# Two Helices Against a Greasy, Charged Groove: A Nuclease-Like Domain as Target

The target is the phage-Barnase-EndoU-ColicinE5/D-RelE-like nuclease 2 domain-containing protein from Anaerolineae bacterium. Its site poses a mixed chemical problem: greasy and aromatic side chains need to be covered, while acids and an arginine nearby need partners of the opposite charge. A binder must satisfy both without burying a charge that has no partner. Structures and outcomes alike come from a prediction model and its interface score; no experiment has confirmed any of them.

Target sequence: MAKKRKSIVPLTPVQEAFERYSELMPAITDVRGERVEFDLGSYDHLLRYEGRIQYIGWIKETLENPDEIRQHFDKRLPFREIYINTIYVSLDDPTGTPFLVVVDRRIVLNFWTAFVPDAGHLRKARRGKLLWKPKN

Starting binder, 89 residues: QKEEREARRKYYERKMKKNFKRIPKFLGELEKLEVEIEKAEKKIKKNGGKDKEEKEELEELIDEFYEALFKIALAMRMIEYLEEELASQ

Modelled complex:
């Protein structure tokens, strides 16, 4: 009986993604004091893309400390709200990376998706009705 | 106000049923992956452990296995949260 059994614990980022996502589950209290609930489907979507671990941390930061919150620009989606933020990930880039967190207001706020917008999408997002911004 | 409370109750009951249905599904996925992992390990052993593609396949299967485990844990966490929300009405 000299054989060693291998550990099945992977070296992949899956465990790290779980630990990071557990900081969002079951809900995050946003800057307005409102709970944003996270669905298991949203975790599954975020986990499937390489490099999404840092996006999980950006989601929490953006819900808690956004630059602004706006109603979605598409009039067919009046329940949808967009948290707009700028994430500074490199000392060499003083402009930062735009980041959007999208939620749906139904019974409670529900996280829908999050992504780095292109310039056109960011302009559209900023056209929505202003719901919140920091006070001067 | 009574209507909003009842709507919230029904919403959380629906979410709880949804999460309860997910657990048997993910357990079934784990069972299938255990069989596939065993086959992949035997294939690697048979070929002396030198085939890069076989090792990558096993790593992918192990990732899928842990992903299913994490999804079960998240579903259980959601059920616990939803039970607390329903009890607080």
């Amino acid at each position: 009986m000299a054989k060693k059994r291998k550990s099945i614990v992977p070296l992949t980022p899956v465990q790290e993604a779980f630990e990071r996502y557990s900081e969002l589950m079951p809900a995050i209290t946003d800057v307005r004091g409102e709970r944003v609930e996270f669905d298991l489907g949203s975790y599954d979507h975020l986990l499937r893309y390489e490099g999404r671990i840092q996006y999980i941390g950006w989601i929490k930061e953006t819900l808690e400390n956004p630059d602004e919150i706006r109603q979605h620009f598409d009039k067919r989606l009046p329940f949808r709200e967009i948290y707009i933020n700028t994430i500074y990930v490199s000392l060499d880039d003083p402009t930062g990376t735009p980041f959007l967190v999208v939620v749906d207001r139904r019974i409670v706020l529900n996280f829908w998706t999050a992504f780095v917008p292109d310039a056109g999408h960011l302009r559209k997002a900023r056209r929505g009705k202003l719901l919140w911004k920091p006070k001067n | 106000q009574k209507e909003e409370r009842e709507a919230r109750r029904k919403y959380y009951e629906r979410k709880m049923k949804k999460n309860f249905k997910r657990i048997p599904k993910f357990l079934g996925e784990l069972e299938k992956l255990e069989v596939e992992i065993e086959k992949a390990e035997k294939k690697i052993k048979k070929n002396g452990g030198k085939d890069k593609e076989e090792k990558e396949e096993l790593e992918e299967l192990i990732d899928e296995f842990y992903e299913a485990l994490f999804k079960i844990a998240l579903a259980m966490r959601m059920i616990e949260y939803l039970e607390e929300e329903l009890a607080s009405q």

Two binder helices formed the starting interface. On the first, Tyr11 lay against target Ile107 and Val108 and hydrogen-bonded to target Asn110, while Lys15 formed a salt bridge with target Glu37. On the second, Phe70 and Leu74 covered target Phe18, Lys71 paired with target Asp44, and Glu85 paired with target Arg35. This design was the first reference. Each variant below was compared with the reference of its moment.

## E3A, L74I and R77M

Binder Glu3 had no steady target contact. Leu74 lay against target Phe18, Met25 and Leu40, and Arg77 hydrogen-bonded to the backbone of target Ser22. The variant was superior by the score, so all three replacements were carried forward. Ile74 also reached target Tyr21 and Tyr43, and Met77 lay against target Phe18 and Met25. A likely reason is that a greasy Met suits these neighbors better than a charged Arg, though the replacements were not tested apart.

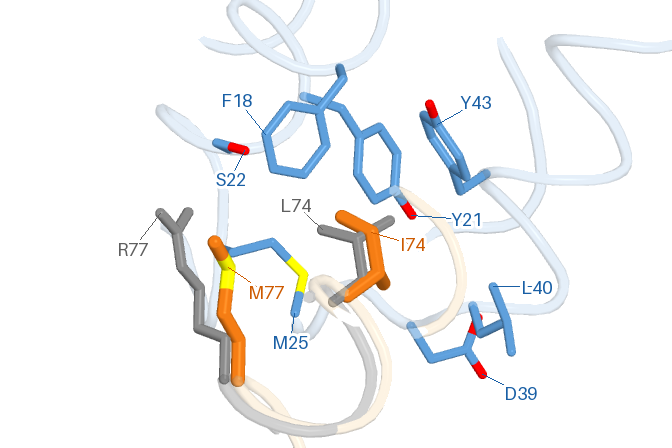
Replacements L74I and R77M, with old side chains in gray, new ones in orange, and target residues including Phe18, Met25, Leu40 and Tyr43 in blue. These views use one predicted model apiece and draw its polar contacts as dashes; the text follows the consensus of the predictions, so the two can differ.

## R22N, Y66L and Y81F

Binder Arg22 lay against target Leu40, and Tyr66 had no steady contact. Tyr81 covered target Pro26 and Glu37 and hydrogen-bonded to target Arg35 and Glu37. Predicted affinity was essentially unchanged, and the reference stayed as it was. Phe81 lost the hydrogen bonds but still lay against target Pro26, Arg35 and Glu37; Asn22 kept Leu40, and Leu66 grazed target Thr12 and Val14. Retained packing may have offset the lost polar contacts.

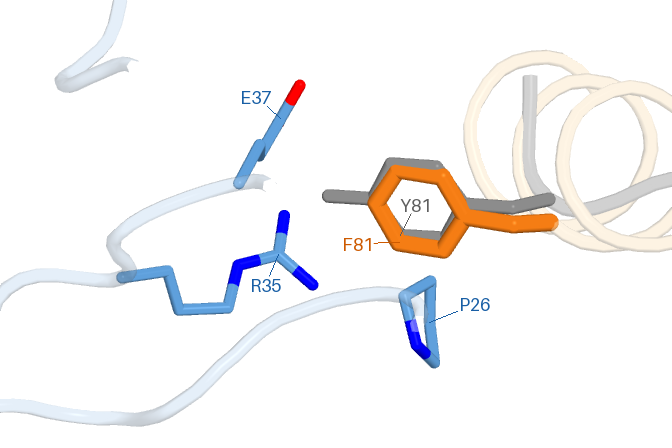
Replacement Y81F beside target Pro26, Arg35 and Glu37.

## Y11L, F70A and M78G

In the reference, binder Tyr11 lay against target Arg106 and Ile107 and hydrogen-bonded to target Asn110. Phe70 covered target Val14, Gln15 and Phe18, and Met78 touched target Met25 and Asp39. With all three replaced, the variant was a better predicted binder and became the reference. Leu11 met target Ile107 and Val108, Ala70 kept Phe18 and touched Tyr43, and Gly78 only grazed Met25. Binder Lys15 now paired with target Asp39 instead of Glu37. Leu's greasy side chain probably suited Ile107 and Val108, but the gain cannot be assigned to one replacement.

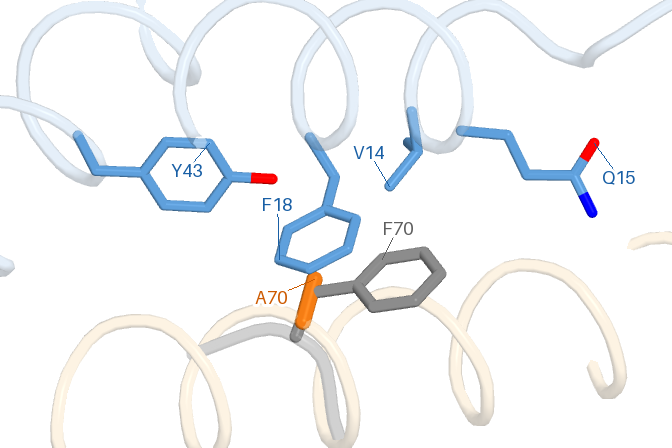
Replacement F70A near target Val14, Gln15, Phe18 and Tyr43.

## A7I, R8K and E85D

Binder Ala7 touched target Ile107, Arg8 lay against target Ile107 and Val108, and Glu85 held its salt bridge with target Arg35. Predicted affinity fell sharply, and the reference was kept. Ile7 and Lys8 still met Ile107, but Lys8 lost Val108. Asp85 kept the salt bridge yet sat near target Glu37, another acid, and binder Tyr81 lost its hydrogen bond to Arg35. Repulsion between the two acids may have contributed, though these modest shifts do not fully explain so large a drop.

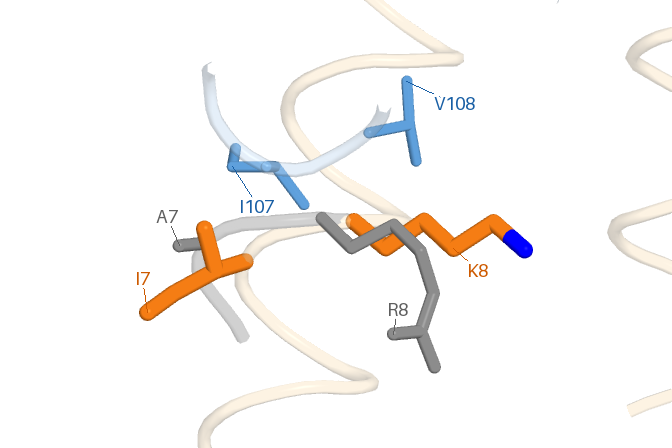
Replacements A7I and R8K beside target Ile107 and Val108.

## A7G, K71Y and I74L

Here binder Ala7 again gave up its place against target Ile107. Lys71 had covered target Leu40 and Tyr43 while pairing with Asp44, and Ile74 had covered Phe18, Tyr21, Met25, Leu40 and Tyr43. This was a far poorer predicted binder, and nothing was carried forward. Leu74 kept all its neighbors and added target Ser22. Tyr71 hydrogen-bonded to Asp44 but, being uncharged, could not form a salt bridge, a plausible part of the loss.

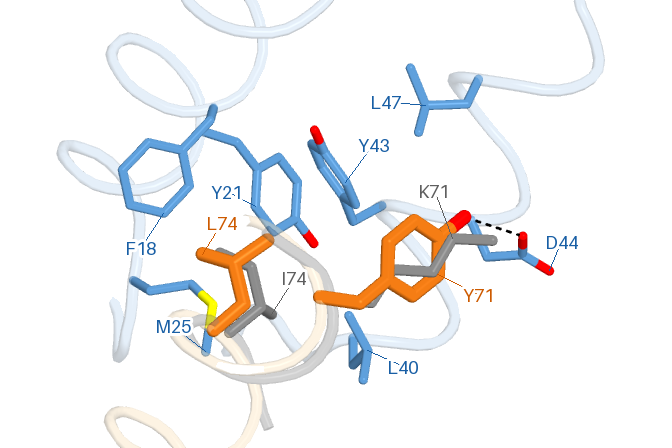
Replacements K71Y and I74L among target Phe18, Leu40, Tyr43 and Asp44.

## Y66D, E67S and A70F

Binder Tyr66 now lay against target Val14, Gln15 and Phe18, Glu67 against Val14 and Leu47, and Ala70 against Phe18 and Tyr43. The three replacements together increased predicted affinity, and the variant became the reference. Asp66 and Ser67 made only slight contact, while Phe70 again covered target Val14, Gln15 and Phe18. The returning aromatic ring probably helped to cover this greasy patch, but its share cannot be separated from the others'.

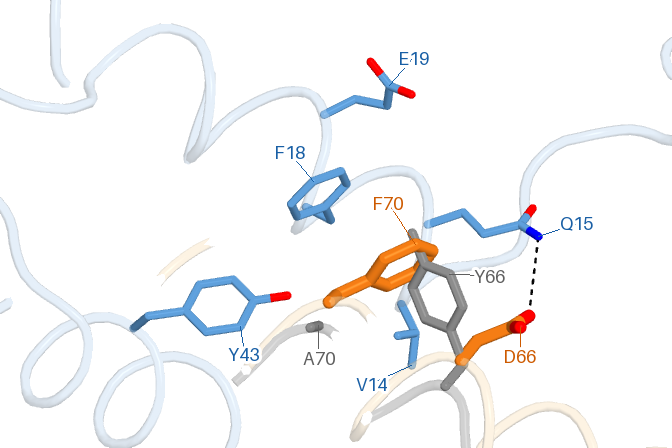
Replacements Y66D and A70F near target Val14, Gln15 and Phe18.

## L11A, F70I and Y81L

Each of these binder residues had a clear role: Leu11 against target Ile107 and Val108, Phe70 against Val14, Gln15 and Phe18, and Tyr81 against Pro26 and Glu37, with hydrogen bonds to Arg35 and Glu37. The variant was inferior by a wide margin, so the reference stood. The model could not place it reliably, leaving no new contacts to read. Shrinking Leu11 and removing the ring at 70 may together have left too little greasy cover.

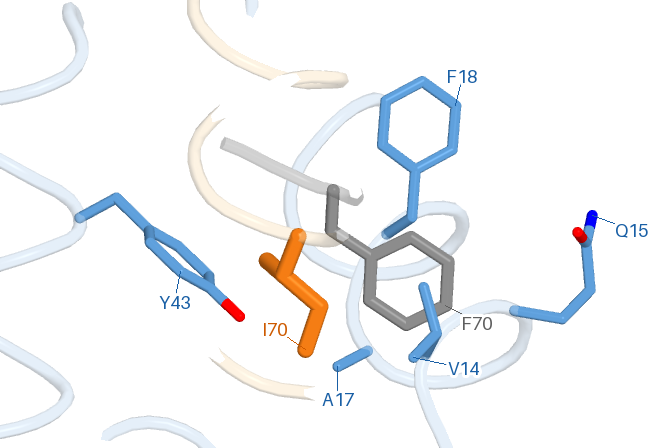
Replacement F70I, drawn with target Val14, Gln15, Phe18 and Tyr43.

## F26M, E41Q and E85P

Binder Phe26 lay against target Leu40, Glu41 had no steady contact, and Glu85 paired with target Arg35. Predicted affinity dropped by a large amount, and the reference was retained. No trustworthy arrangement emerged for the new side chains. Proline has no charge with which to answer Arg35, which may be part of the reason.

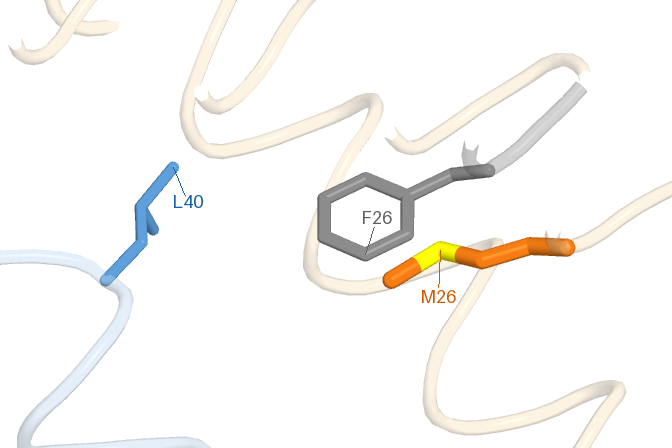
Replacement F26M beside target Leu40.

## E41Q, E59K and I62L

None of these three binder residues held a steady target contact. By the score, the variant was level with the reference, which did not change. The new side chains made no steady contact either, so the lack of effect is consistent with positions lying outside the interface.

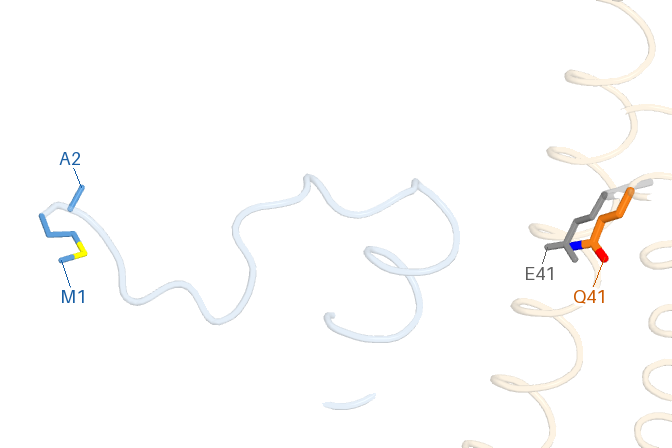
Replacement E41Q, drawn with target Met1 and Ala2.

## R8V, S67Q and I74A

Binder Arg8 lay against target Ile107 and Val108, Ser67 grazed Val14 and Leu47, and Ile74 filled the space among Phe18, Tyr21, Met25, Leu40 and Tyr43. The result was a much poorer predicted binder, and the reference remained in place. The predicted complex was too uncertain to yield contacts. Ala74 offers far less greasy surface than Ile, a probable contributor.

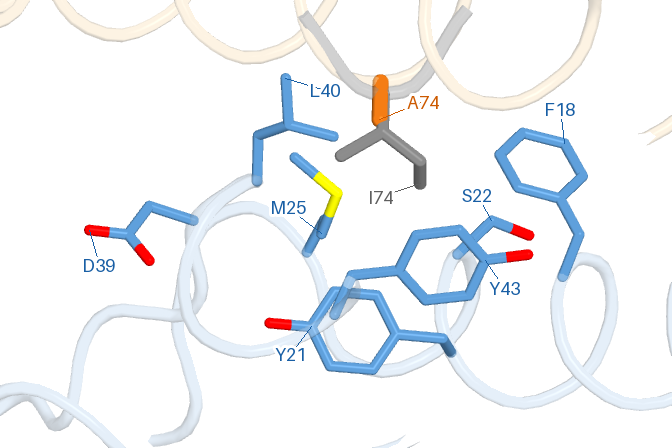
Replacement I74A among target Phe18, Tyr21, Met25, Leu40 and Tyr43.

## F70V, A73M and M77W

All three binder residues met target Phe18; Phe70 also covered Val14 and Gln15, and Met77 also covered Met25. Predicted affinity decreased greatly, and no replacement was kept. Val70 lost Val14 and Gln15 while gaining Tyr43, Met73 still met Phe18, and Trp77 exchanged Phe18 for Ser22. The smaller, non-aromatic Val probably covered the patch less well.

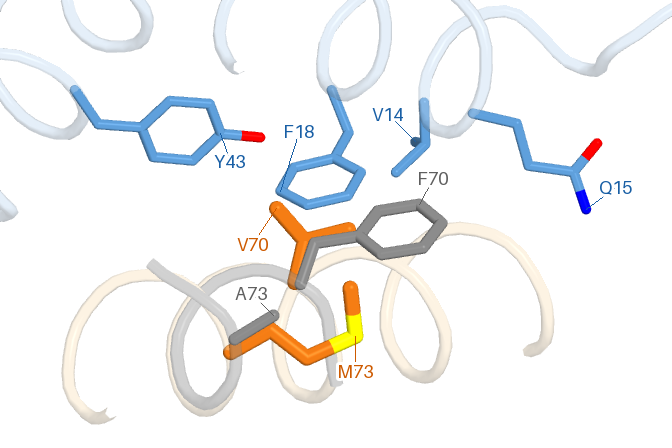
Replacements F70V and A73M near target Val14, Gln15, Phe18 and Tyr43.

## I74P, M77L and G78M

Binder Ile74 and Met77 both covered target Phe18 and Met25, with Ile74 reaching further to Tyr21, Leu40 and Tyr43; Gly78 only grazed Met25. The variant was far inferior by the score, leaving the reference unchanged. Pro74 kept only Met25 and Leu40, Leu77 kept only Met25, and Met78 gained Met25 and Pro26. Proline tends to disrupt helices, which may explain some of the lost cover.

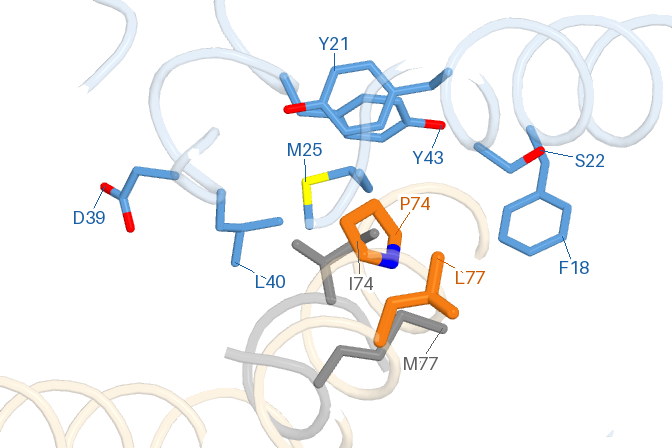
Replacements I74P and M77L beside target Phe18, Tyr21, Met25 and Leu40.

## R8Y, N19Q and E41S

Binder Arg8 lay against target Ile107 and Val108, Asn19 brushed Leu40, and Glu41 had no steady contact. Predicted affinity fell heavily, and the reference was kept. Yet Tyr8 held the same two neighbors, and Gln19 brushed Asp39 as well as Leu40. Binder Ala7 lost Ile107, and Lys15 switched its salt bridge from Asp39 to Glu37. These contacts do not explain the size of the fall.

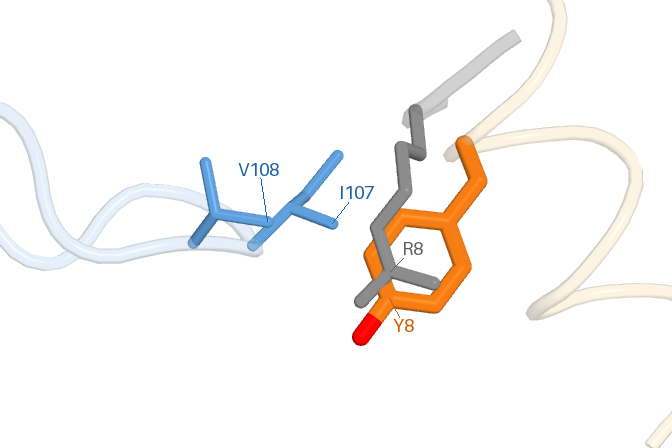
Replacement R8Y beside target Ile107 and Val108.

## R8T, Y12F and E85H

Besides Arg8 on target Ile107 and Val108, this variant altered binder Tyr12, which lay against and hydrogen-bonded to target Glu37, and Glu85, which paired with Arg35. It was a far poorer predicted binder, and the reference held. Its pose was not reliable enough to show new contacts. Phe12 lacks the hydroxyl group needed to keep the hydrogen bond to Glu37, one possible cause.

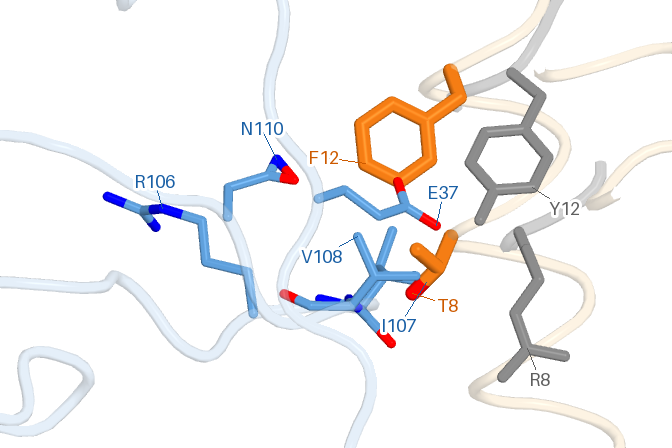
Replacements R8T and Y12F laid onto the earlier design's pose, with target Glu37, Ile107 and Val108.

## Y12M, E59Q and Y81H

Binder Tyr12 and Tyr81 both hydrogen-bonded to target Glu37, and Tyr81 also to Arg35; Glu59 had no steady contact. Predicted affinity decreased, plainly but less drastically than in many other variants, and the reference stayed. Met12 made no steady contact, while His81 lay against target Met25 and Pro26 without the hydrogen bonds. Binder Arg8 and Lys15 both paired with Glu37 instead. Loss of polar partners from both tyrosines is a reasonable explanation.

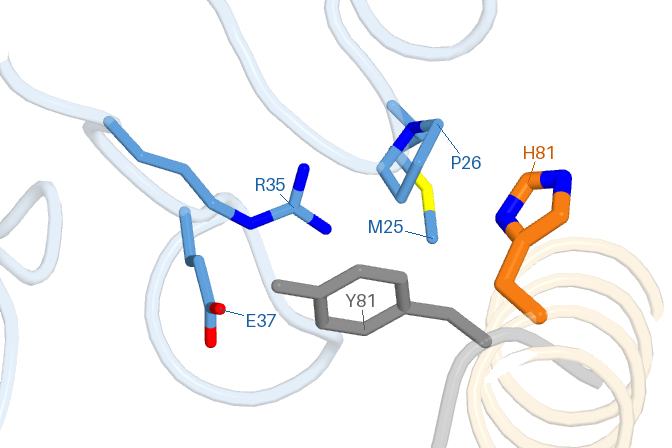
Replacement Y81H near target Met25, Pro26, Arg35 and Glu37.

## K15E, R22H and E41R

Binder Lys15 formed a salt bridge with target Asp39 and a hydrogen bond with Asn110. Arg22 lay against Leu40 and paired with Asp44, while Glu41 was free of steady contact. The variant was inferior by a large margin, and the reference was retained. The prediction gave no dependable contacts. Glu15 would bring a negative charge toward target acids, so repulsion is a likely factor.

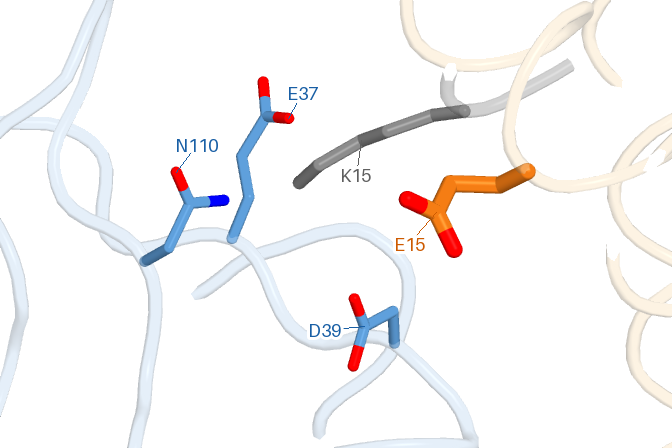
Replacement K15E near target Glu37, Asp39 and Asn110.

## A7F, D63L and S67D

Binder Ala7 touched target Ile107, Asp63 grazed Thr12 and Val14, and Ser67 grazed Val14 and Leu47. Predicted affinity fell far below that of the reference, which stayed in place. Phe7 still met Ile107, Leu63 lay against Thr12, and Asp67 made slight contact with Val14, Tyr43 and Leu47. Arg8 lost Val108, and Lys15 again moved from Asp39 to Glu37. The contacts alone do not account for so large a loss.

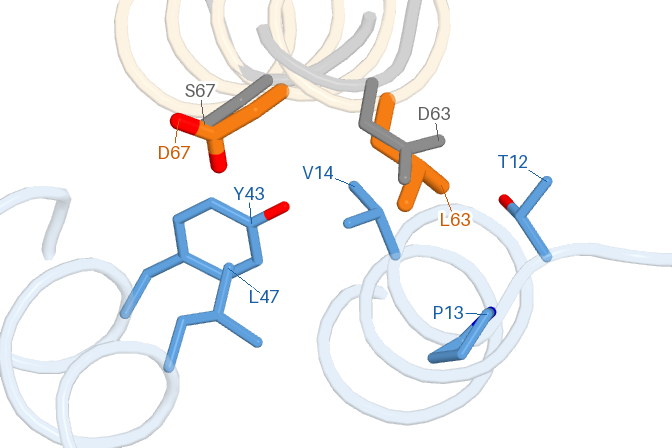
Replacements D63L and S67D near target Thr12, Val14, Tyr43 and Leu47.

## A7G, K15E and E59R

Binder Ala7 met target Ile107, Lys15 paired with Asp39 and hydrogen-bonded to Asn110, and Glu59 had no steady contact. This too was a much poorer predicted binder, and the reference did not change. No new contacts could be read with confidence. As before, a negative charge at 15 would face target acids, a plausible source of the loss.

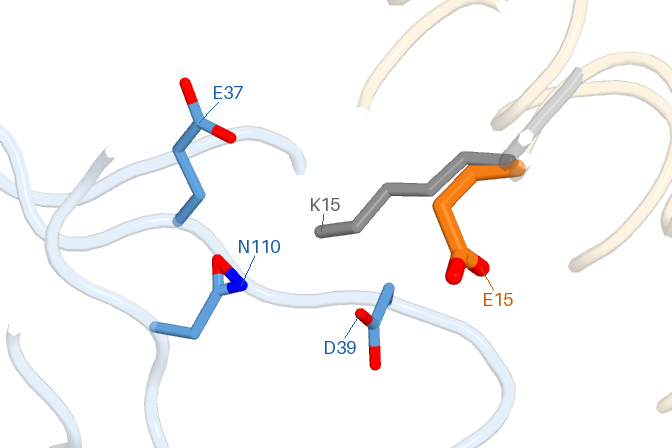
Replacement K15E laid onto the earlier design's pose, with target Glu37, Asp39 and Asn110.

The best design overall was therefore the one containing Y66D, E67S and A70F, built on the two earlier improvements. It was far superior to the starting design by the score.

Final binder sequence: QKAEREARRKLYERKMKKNFKRIPKFLGELEKLEVEIEKAEKKIKKNGGKDKEEKEELEELIDEFDSALFKIAIAMMGIEYLEEELASQ

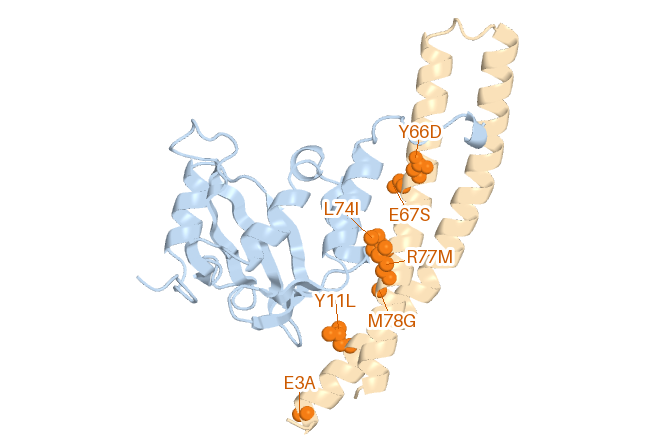
The whole final complex, with the target in pale blue, the binder in pale orange, and side chains that differ from the start shown as orange spheres.

## What this target wants from a binder

The predictions favor a greasy center on the second helix: Phe70, Ile74 and Met77 against target Phe18 and its neighbors. Ile and Val at 70, Ala and Pro at 74, and Leu and Trp at 77 all appeared in much poorer variants. The evidence is mixed in places: Ala70 was once part of an improvement, and Leu74 kept its contacts in a variant that failed.

Around that center, charge should be complementary. Lys15 and Lys71 suit the target's acids, and Glu85 suits Arg35. Both variants with Glu15 fared badly, making an acid there a poor choice. Tyr12 and Tyr81 offer both packing and hydrogen bonds, although Phe81 was tolerated in one variant. Arg22 is less certain, since Asn was tolerated and His was not, each in different company.

At the edge, Leu11 suits target Ile107 and Val108. Ala7 and Arg8 are best left alone: every variant that changed either one fell sharply, though always alongside other replacements. Positions 41, 59 and 62 appear free to vary, at least for the mild changes tested together. Nearly every lesson here comes from combined replacements, so single changes would be the clearest next test.